The target is a SPOR domain-containing protein from Spirochaetota.

Target sequence: MKKLVLFLLTLLMLTPLYAGKKKESYSIPDALTQEIKAWPKDQLEYLASVYLELGKQFYTLASEKKKGSEKYQKDSKACFFYAIQVYPIGPSALEAKKILKENWEIIIP

Starting minibinder sequence: NKLVKKIEELLEELVKGKGSKEEIAKIIKELLKGVKKKDKDEVKQIFIKAIAKAIEKIDDEDKRAALQIVVPGIAKLLVEIEKKN

All structures and effects described here are a model's predictions, unverified by experiment.

Trial 1. Would you keep the L14I+V43F+D62W+A65R variant or drop it?

Result: Drop it; predicted binding suffers greatly. In the binder's last helix, Arg65 reaches beyond target Ala19 to Thr15 and Pro16, but Ile14 in the first helix loses target Met13. Phe43 and Trp62 find no lasting partner. The binder shifts, breaking its Asp60 salt bridge to target Lys71.

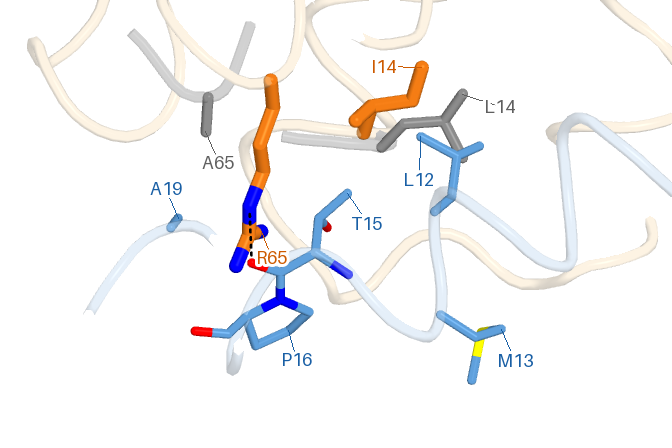
A65R and L14I near target Leu12, Met13, Thr15, Pro16 and Ala19, with old side chains gray, new ones orange and target residues blue. Only one of the repeated predictions is pictured each time, with dashes for its possible hydrogen bonds; a bond that most other predictions lack is treated as absent in the text.

Trial 2. Relative to the running best, is D60Q+E61D+R64M+V71K a tighter or a looser binder?

Result: Much looser, the model predicts, and it cannot place the binder reliably. Gln60 gives up the charge that paired with target Lys71, while Lys71 of the binder puts a charge where valine rested against target Tyr51. Either could be costly.

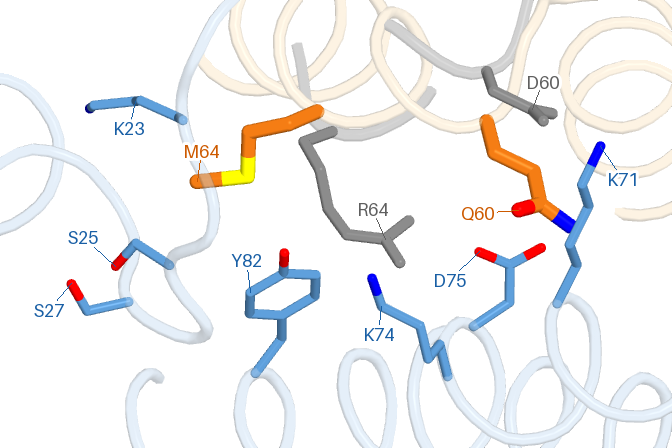
R64M and D60Q, laid onto the earlier pose, near target Lys71, Asp75 and Tyr82.

Trial 3. Before I order Q45K+G73N+I74A, tell me: does it hurt binding?

Result: Yes, predicted binding suffers badly. Binder Gly73 and Ile74 only grazed target Leu12, and none of the new side chains holds a contact. The binder moves and its Phe47 leaves target Val50, but the contacts do little to explain so large a loss.

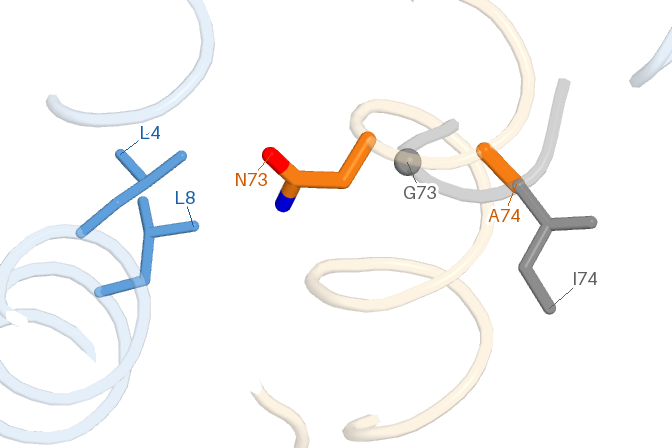
G73N and I74A near target Leu4 and Leu8, with the old binder laid onto the new pose.

Trial 4. True or false: K44M+Q68Y+V71Y+L77I would favor binding.

Result: False; it is predicted to disfavor binding strongly, leaving no dependable pose. Met44 cannot make lysine's hydrogen bond to target Ser49. Tyr68 replaces a glutamine that hydrogen-bonded to target Ser25, Ser27 and Tyr82, and Tyr71 may crowd target Tyr51.

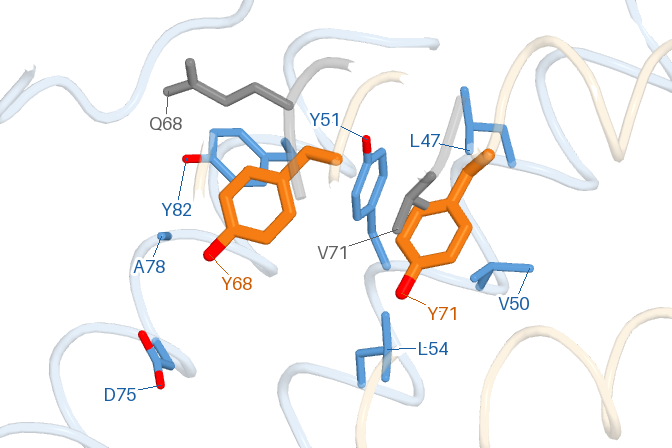
Q68Y and V71Y, laid onto the earlier pose, near target Val50, Tyr51 and Tyr82.

Trial 5. Could I48V+A52Q+L67E+L77M boost affinity?

Result: No, predicted binding drops sharply, and the binder's placement becomes uncertain. Glu67 brings a charge to where leucine lay against target Cys79 and Tyr82. In the third helix, Gln52 adds bulk beside target Leu54 and Gln57, which may also contribute.

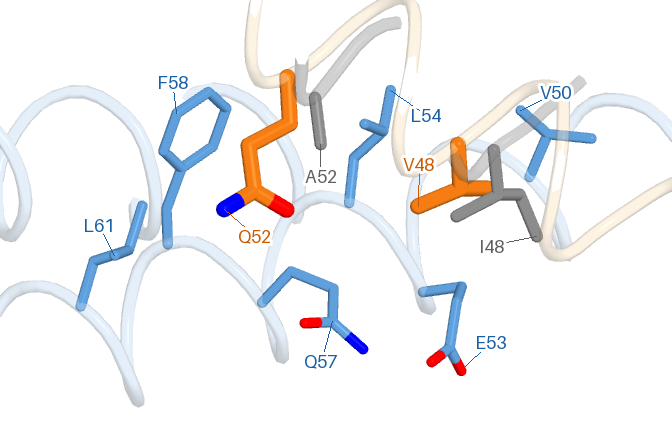
I48V and A52Q near target Val50, Glu53, Leu54 and Gln57.

Trial 6. Would you keep I55M+D60S+K76E+V79L or drop it?

Result: Drop it; predicted binding suffers. Glu76 trades lysine's hydrogen bond to target Gln43 for bonds to the backbone of target Leu6 and Phe7. Met55 and Leu79 keep their old partners. As the binder shifts, its Asp59 takes over the bridge to target Lys71 that Ser60 abandons, but its Lys63 loses target Asp75.

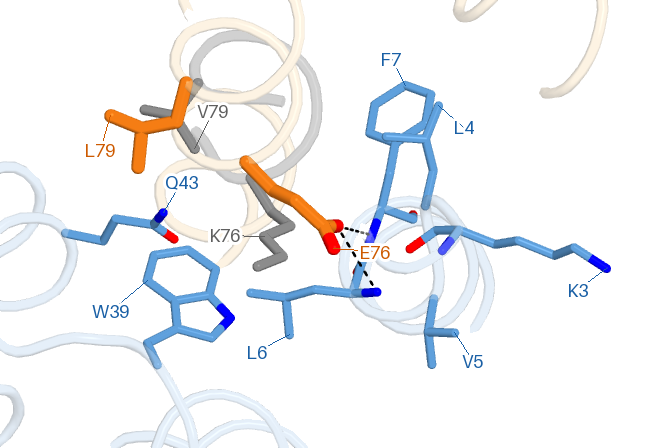
K76E and V79L near target Leu6, Phe7, Trp39 and Gln43.

Trial 7. Is A25I+P72L+L77A+V79I tighter or looser than the running best?

Result: Far tighter, by prediction, so it becomes the running best. Pro72 lay against target Ile36, Leu47 and Tyr51; in the shifted pose, Leu72 meets Glu35 and Trp39 instead. Ile79 adds Trp39 to its target partners Gln43 and Tyr46. Ala77 lets go of target Leu8, Ile25 makes no lasting contact, and binder Lys21 gains a salt bridge to target Glu35.

Removing proline may steady the last helix, and branched hydrocarbon side chains suit a tryptophan's flat face, though no replacement is tested alone.

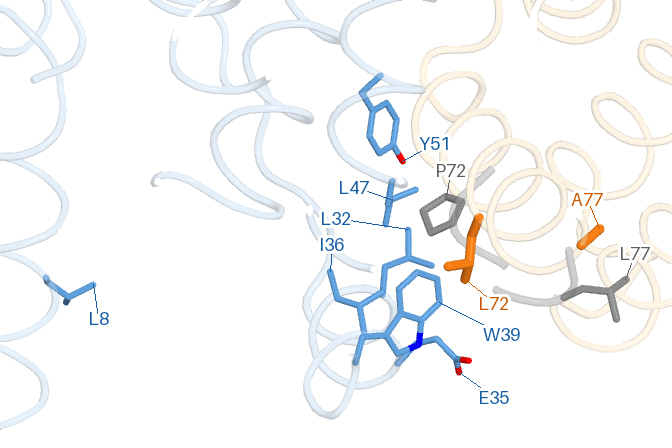
P72L and L77A near target Leu8, Glu35, Ile36 and Trp39.

Trial 8. Before I order K21P+K44D+E56Q+Q68E, does it hurt binding?

Result: Yes, predicted binding falls steeply, with no trustworthy pose. Pro21 cannot bridge to target Glu35 and may distort the second helix. Glu68 puts a charge where glutamine nestled among target Ile28, Pro29, Leu32 and Tyr82, probably a poor setting for it.

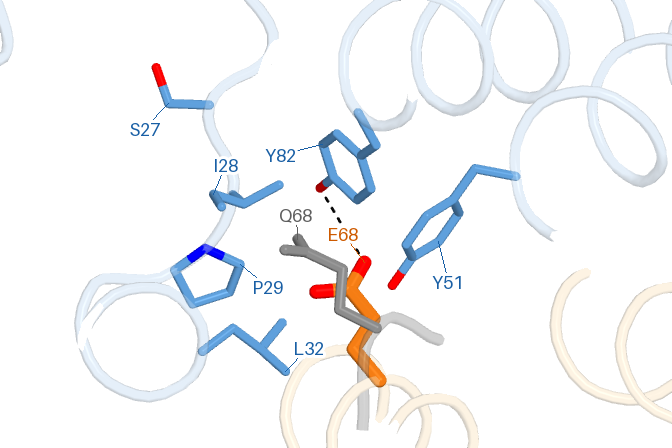
Q68E near target Ile28, Pro29, Leu32 and Tyr82.

Trial 9. True or false: Q45K+E56Q+R64E+E82D would favor binding.

Result: False; the model strongly disfavors it. Arg64 formed a salt bridge with target Asp75, which Glu64 cannot do. Glu64 hydrogen-bonds to target Tyr82 instead, while binder Gln68 loses that ring. Gln56 gives up a backbone hydrogen bond with target Lys71. A new bond from Asp82 to target Tyr46 evidently does not compensate.

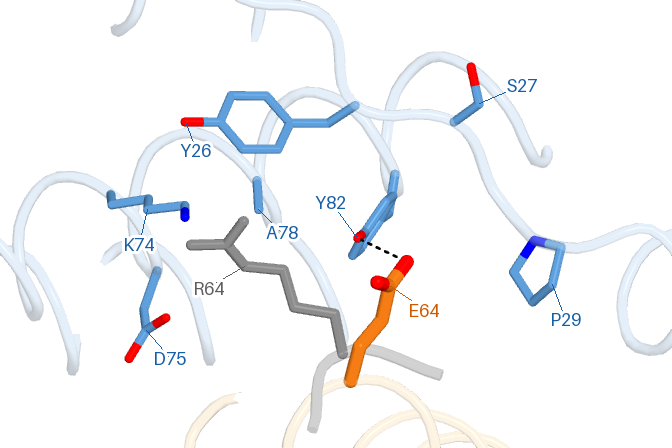
R64E near target Asp75, Ala78 and Tyr82.

Trial 10. Could K21N+I48L+D59Y+A75Y strengthen binding?

Result: No, it is predicted to weaken binding greatly, and no convincing complex emerges. Asn21 and Tyr59 remove the charges that paired with target Glu35 and Lys71. Tyr75 may also be too large for the space alanine filled against target Leu47.

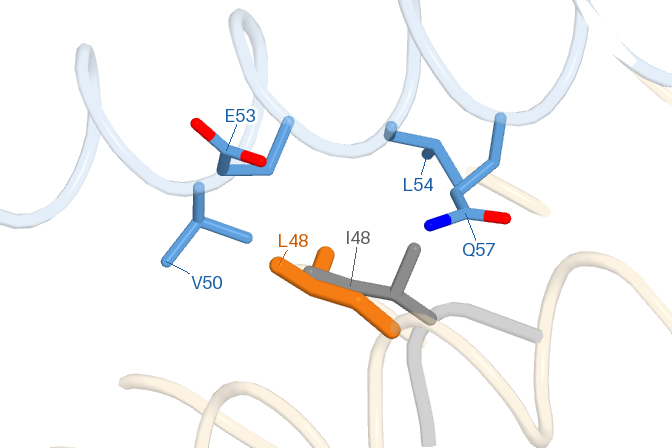
I48L near target Val50, Glu53, Leu54 and Gln57.

Trial 11. Would you keep K40Q+K49Y+D59E+L78K or drop it?

Result: Drop it; computed binding is much poorer. Tyr49 settles against target Gln57, and Lys78 still touches target Tyr46. However, Glu59 loses the salt bridge to target Lys71 despite keeping its charge, so reach and geometry probably matter in this loop. Binder Arg64 also parts from target Asp75.

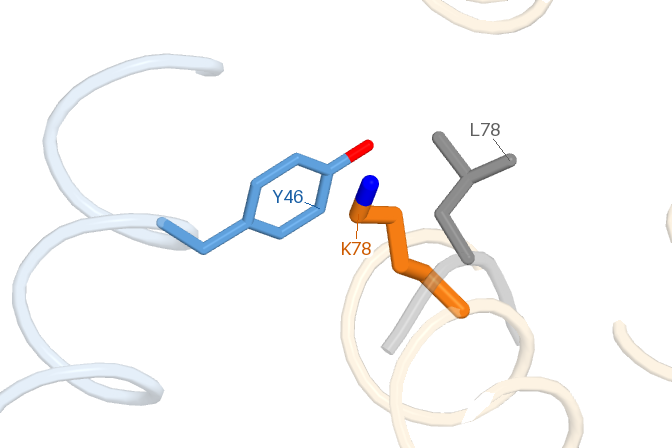
L78K beside target Tyr46.

Trial 12. Is K40N+K44R+K49E+K76R tighter or looser than the running best?

Result: Far looser in the model, with an unreliable pose. Binder Lys76 bridged to target Glu35 and lay along Trp39, and arginine's broader tip may fit there less well. The other lysines only brushed the target, so the old contacts leave the cause unclear.

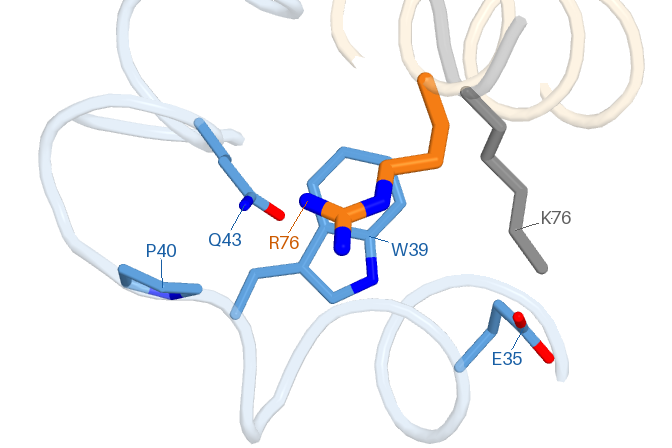
K76R, laid onto the earlier pose, near target Glu35, Trp39 and Gln43.

Trial 13. Before I order I48A+L67A+Q68H, does it hurt binding?

Result: No, it is predicted to help, and it becomes the running best. His68 keeps glutamine's contacts with target Ile28, Pro29 and Tyr82, but hydrogen-bonds to Tyr51 instead of Tyr82. A compact polar ring plausibly suits these tyrosines.

Ala48 still touches target Glu53 and Leu54, while Ala67 releases Leu54. The smaller side chains may let the helices settle, as binder Lys40 and Lys44 gain hydrogen bonds to target Tyr46 and Ser49. The credit cannot be divided among the replacements.

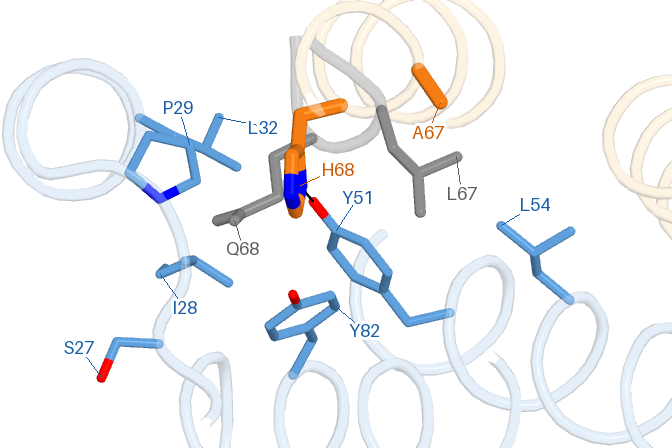
Q68H and L67A near target Ile28, Pro29, Tyr51, Leu54 and Tyr82.

Trial 14. True or false: V71T+L72V+E82Q+K83R would favor binding.

Result: False; predicted binding is far weaker. The shorter Val72 meets target Tyr51 rather than Leu32, Glu35 and Trp39. The more polar Thr71 loses target Val50, and Gln82 drops glutamate's hydrogen bond to target Tyr46. The binder shifts, pulling its Lys21 off target Glu35.

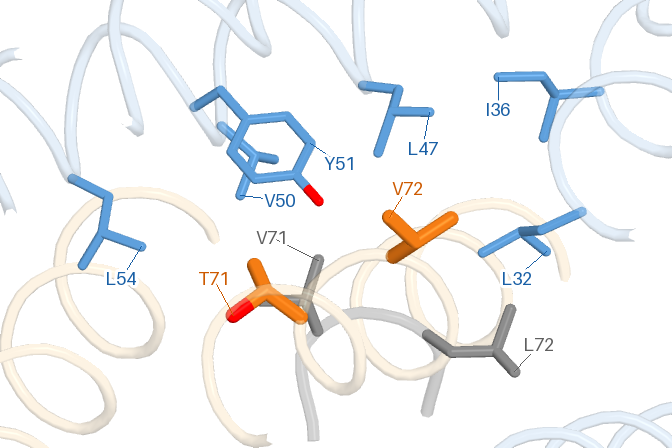
L72V and V71T near target Leu32, Val50 and Tyr51, with the old binder laid onto the new pose.

Trial 15. Could A48Y+E56L+D59W+L72R boost affinity?

Result: No, it is expected to cut binding severely, and the model finds no firm arrangement. Leu56 and Trp59 remove the acids that paired with target Lys65 and Lys71. Arg72 brings a charge to leucine's largely nonpolar seat by target Leu32 and Trp39, and Tyr48 may crowd target Leu54.

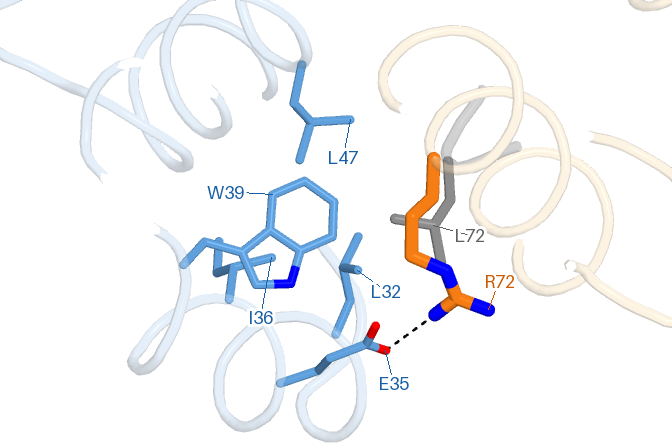
L72R near target Leu32, Glu35 and Trp39.

Trial 16. Would you keep A48I+K49Y+A75F or drop it?

Result: Drop it; modelled binding suffers heavily. Ile48 touches more of the target, adding Val50 and Gln57, but Tyr49 only skims Gln57. Phe75 leaves alanine's place against target Leu47 for Tyr46 and Val50. The bulk may push the binder aside: it shifts, and its Lys21 and Lys40 lose their bonds to target Glu35 and Tyr46.

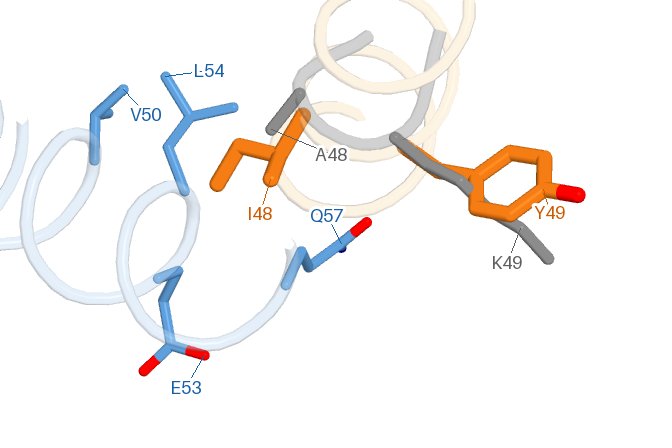
A48I and K49Y near target Val50, Glu53, Leu54 and Gln57, with the old binder laid onto the new pose.

Trial 17. Is A48K+I55M+R64V tighter or looser than the running best?

Result: Much looser, as computed, with the pose in doubt. Val64 cannot keep arginine's salt bridge to target Asp75. Lys48 might pair with target Glu53, but must fit a long, charged chain beside Leu54. Met55 also changes the shape presented to target Phe58.

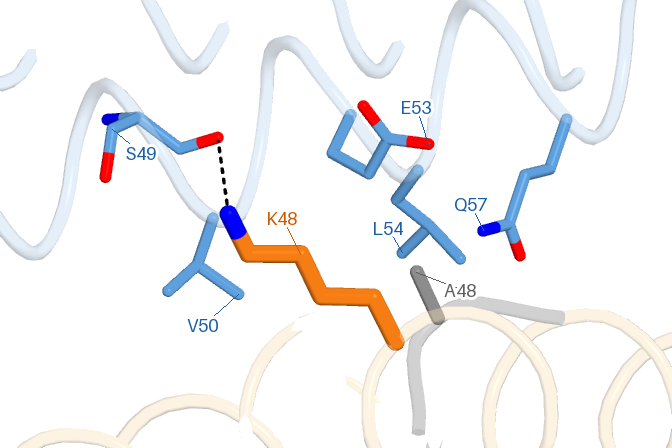
A48K near target Val50, Glu53 and Leu54.

Trial 18. Before I order E56M+D59T+I79L+E82R, does it hurt binding?

Result: Yes, predicted binding suffers greatly. Met56 still rests on target Leu61 and Tyr72 but loses the salt bridge to Lys65. Thr59 releases target Lys71, Leu79 loses target Trp39, and Arg82 leaves target Tyr46. The binder shifts, plausibly because these anchors go together.

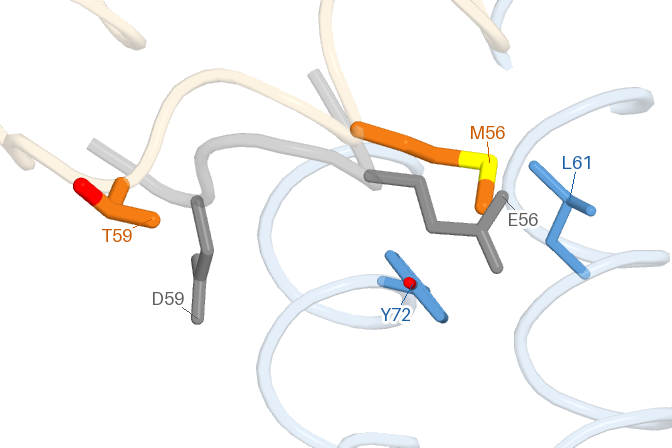
E56M and D59T near target Leu61 and Tyr72, with the old binder laid onto the new pose.

The best design overall comes from trial 13 and carries A25I+I48A+L67A+Q68H+P72L+L77A+V79I. It is predicted to bind far better than the start, with a confidently modelled interface.

Final sequence: NKLVKKIEELLEELVKGKGSKEEIIKIIKELLKGVKKKDKDEVKQIFAKAIAKAIEKIDDEDKRAAAHIVVLGIAKALIEIEKKN

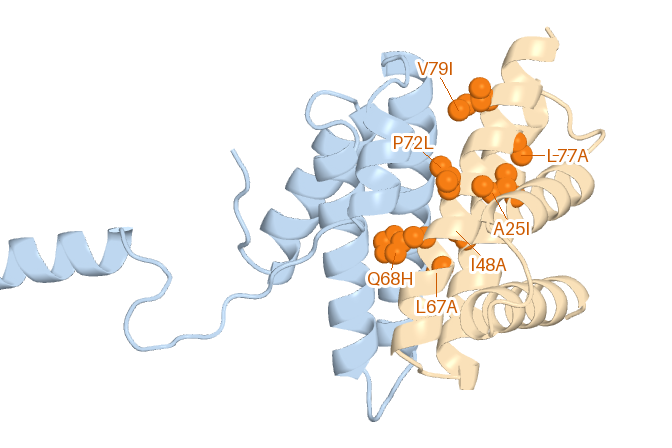
The final complex, with the target pale blue, the binder pale orange and side chains that differ from the start as orange spheres.

What does this target want from a binder? Because replacements always come in groups, the lessons for single positions are inferences.

The predictions favor a nonpolar face on the binder's last helix: Leu72 and Ile79 against target Trp39, Val71 against Val50 and Tyr51, and a small Ala75 against Leu47. His68 supplies a polar ring between target Tyr51 and Tyr82. On the third helix, Ala48 and Ile51 meet target Leu54, while Ala52 and Ile55 meet Phe58.

Around this core, they favor complementary charges: binder Lys21 and Lys76 with target Glu35, Glu56 with target Lys65, Asp59 with target Lys71, and Arg64 with target Asp75. Binder Lys40 and Glu82 add hydrogen bonds to target Tyr46, and Lys44 adds another to target Ser49.

The predictions argue against aromatic bulk at binder positions 48 and 75, charges at 68, 71 and 72, and giving up the surrounding salt bridges. Even similar side chains, such as glutamate at 59 or valine at 72, can lose the contacts this target appears to favor.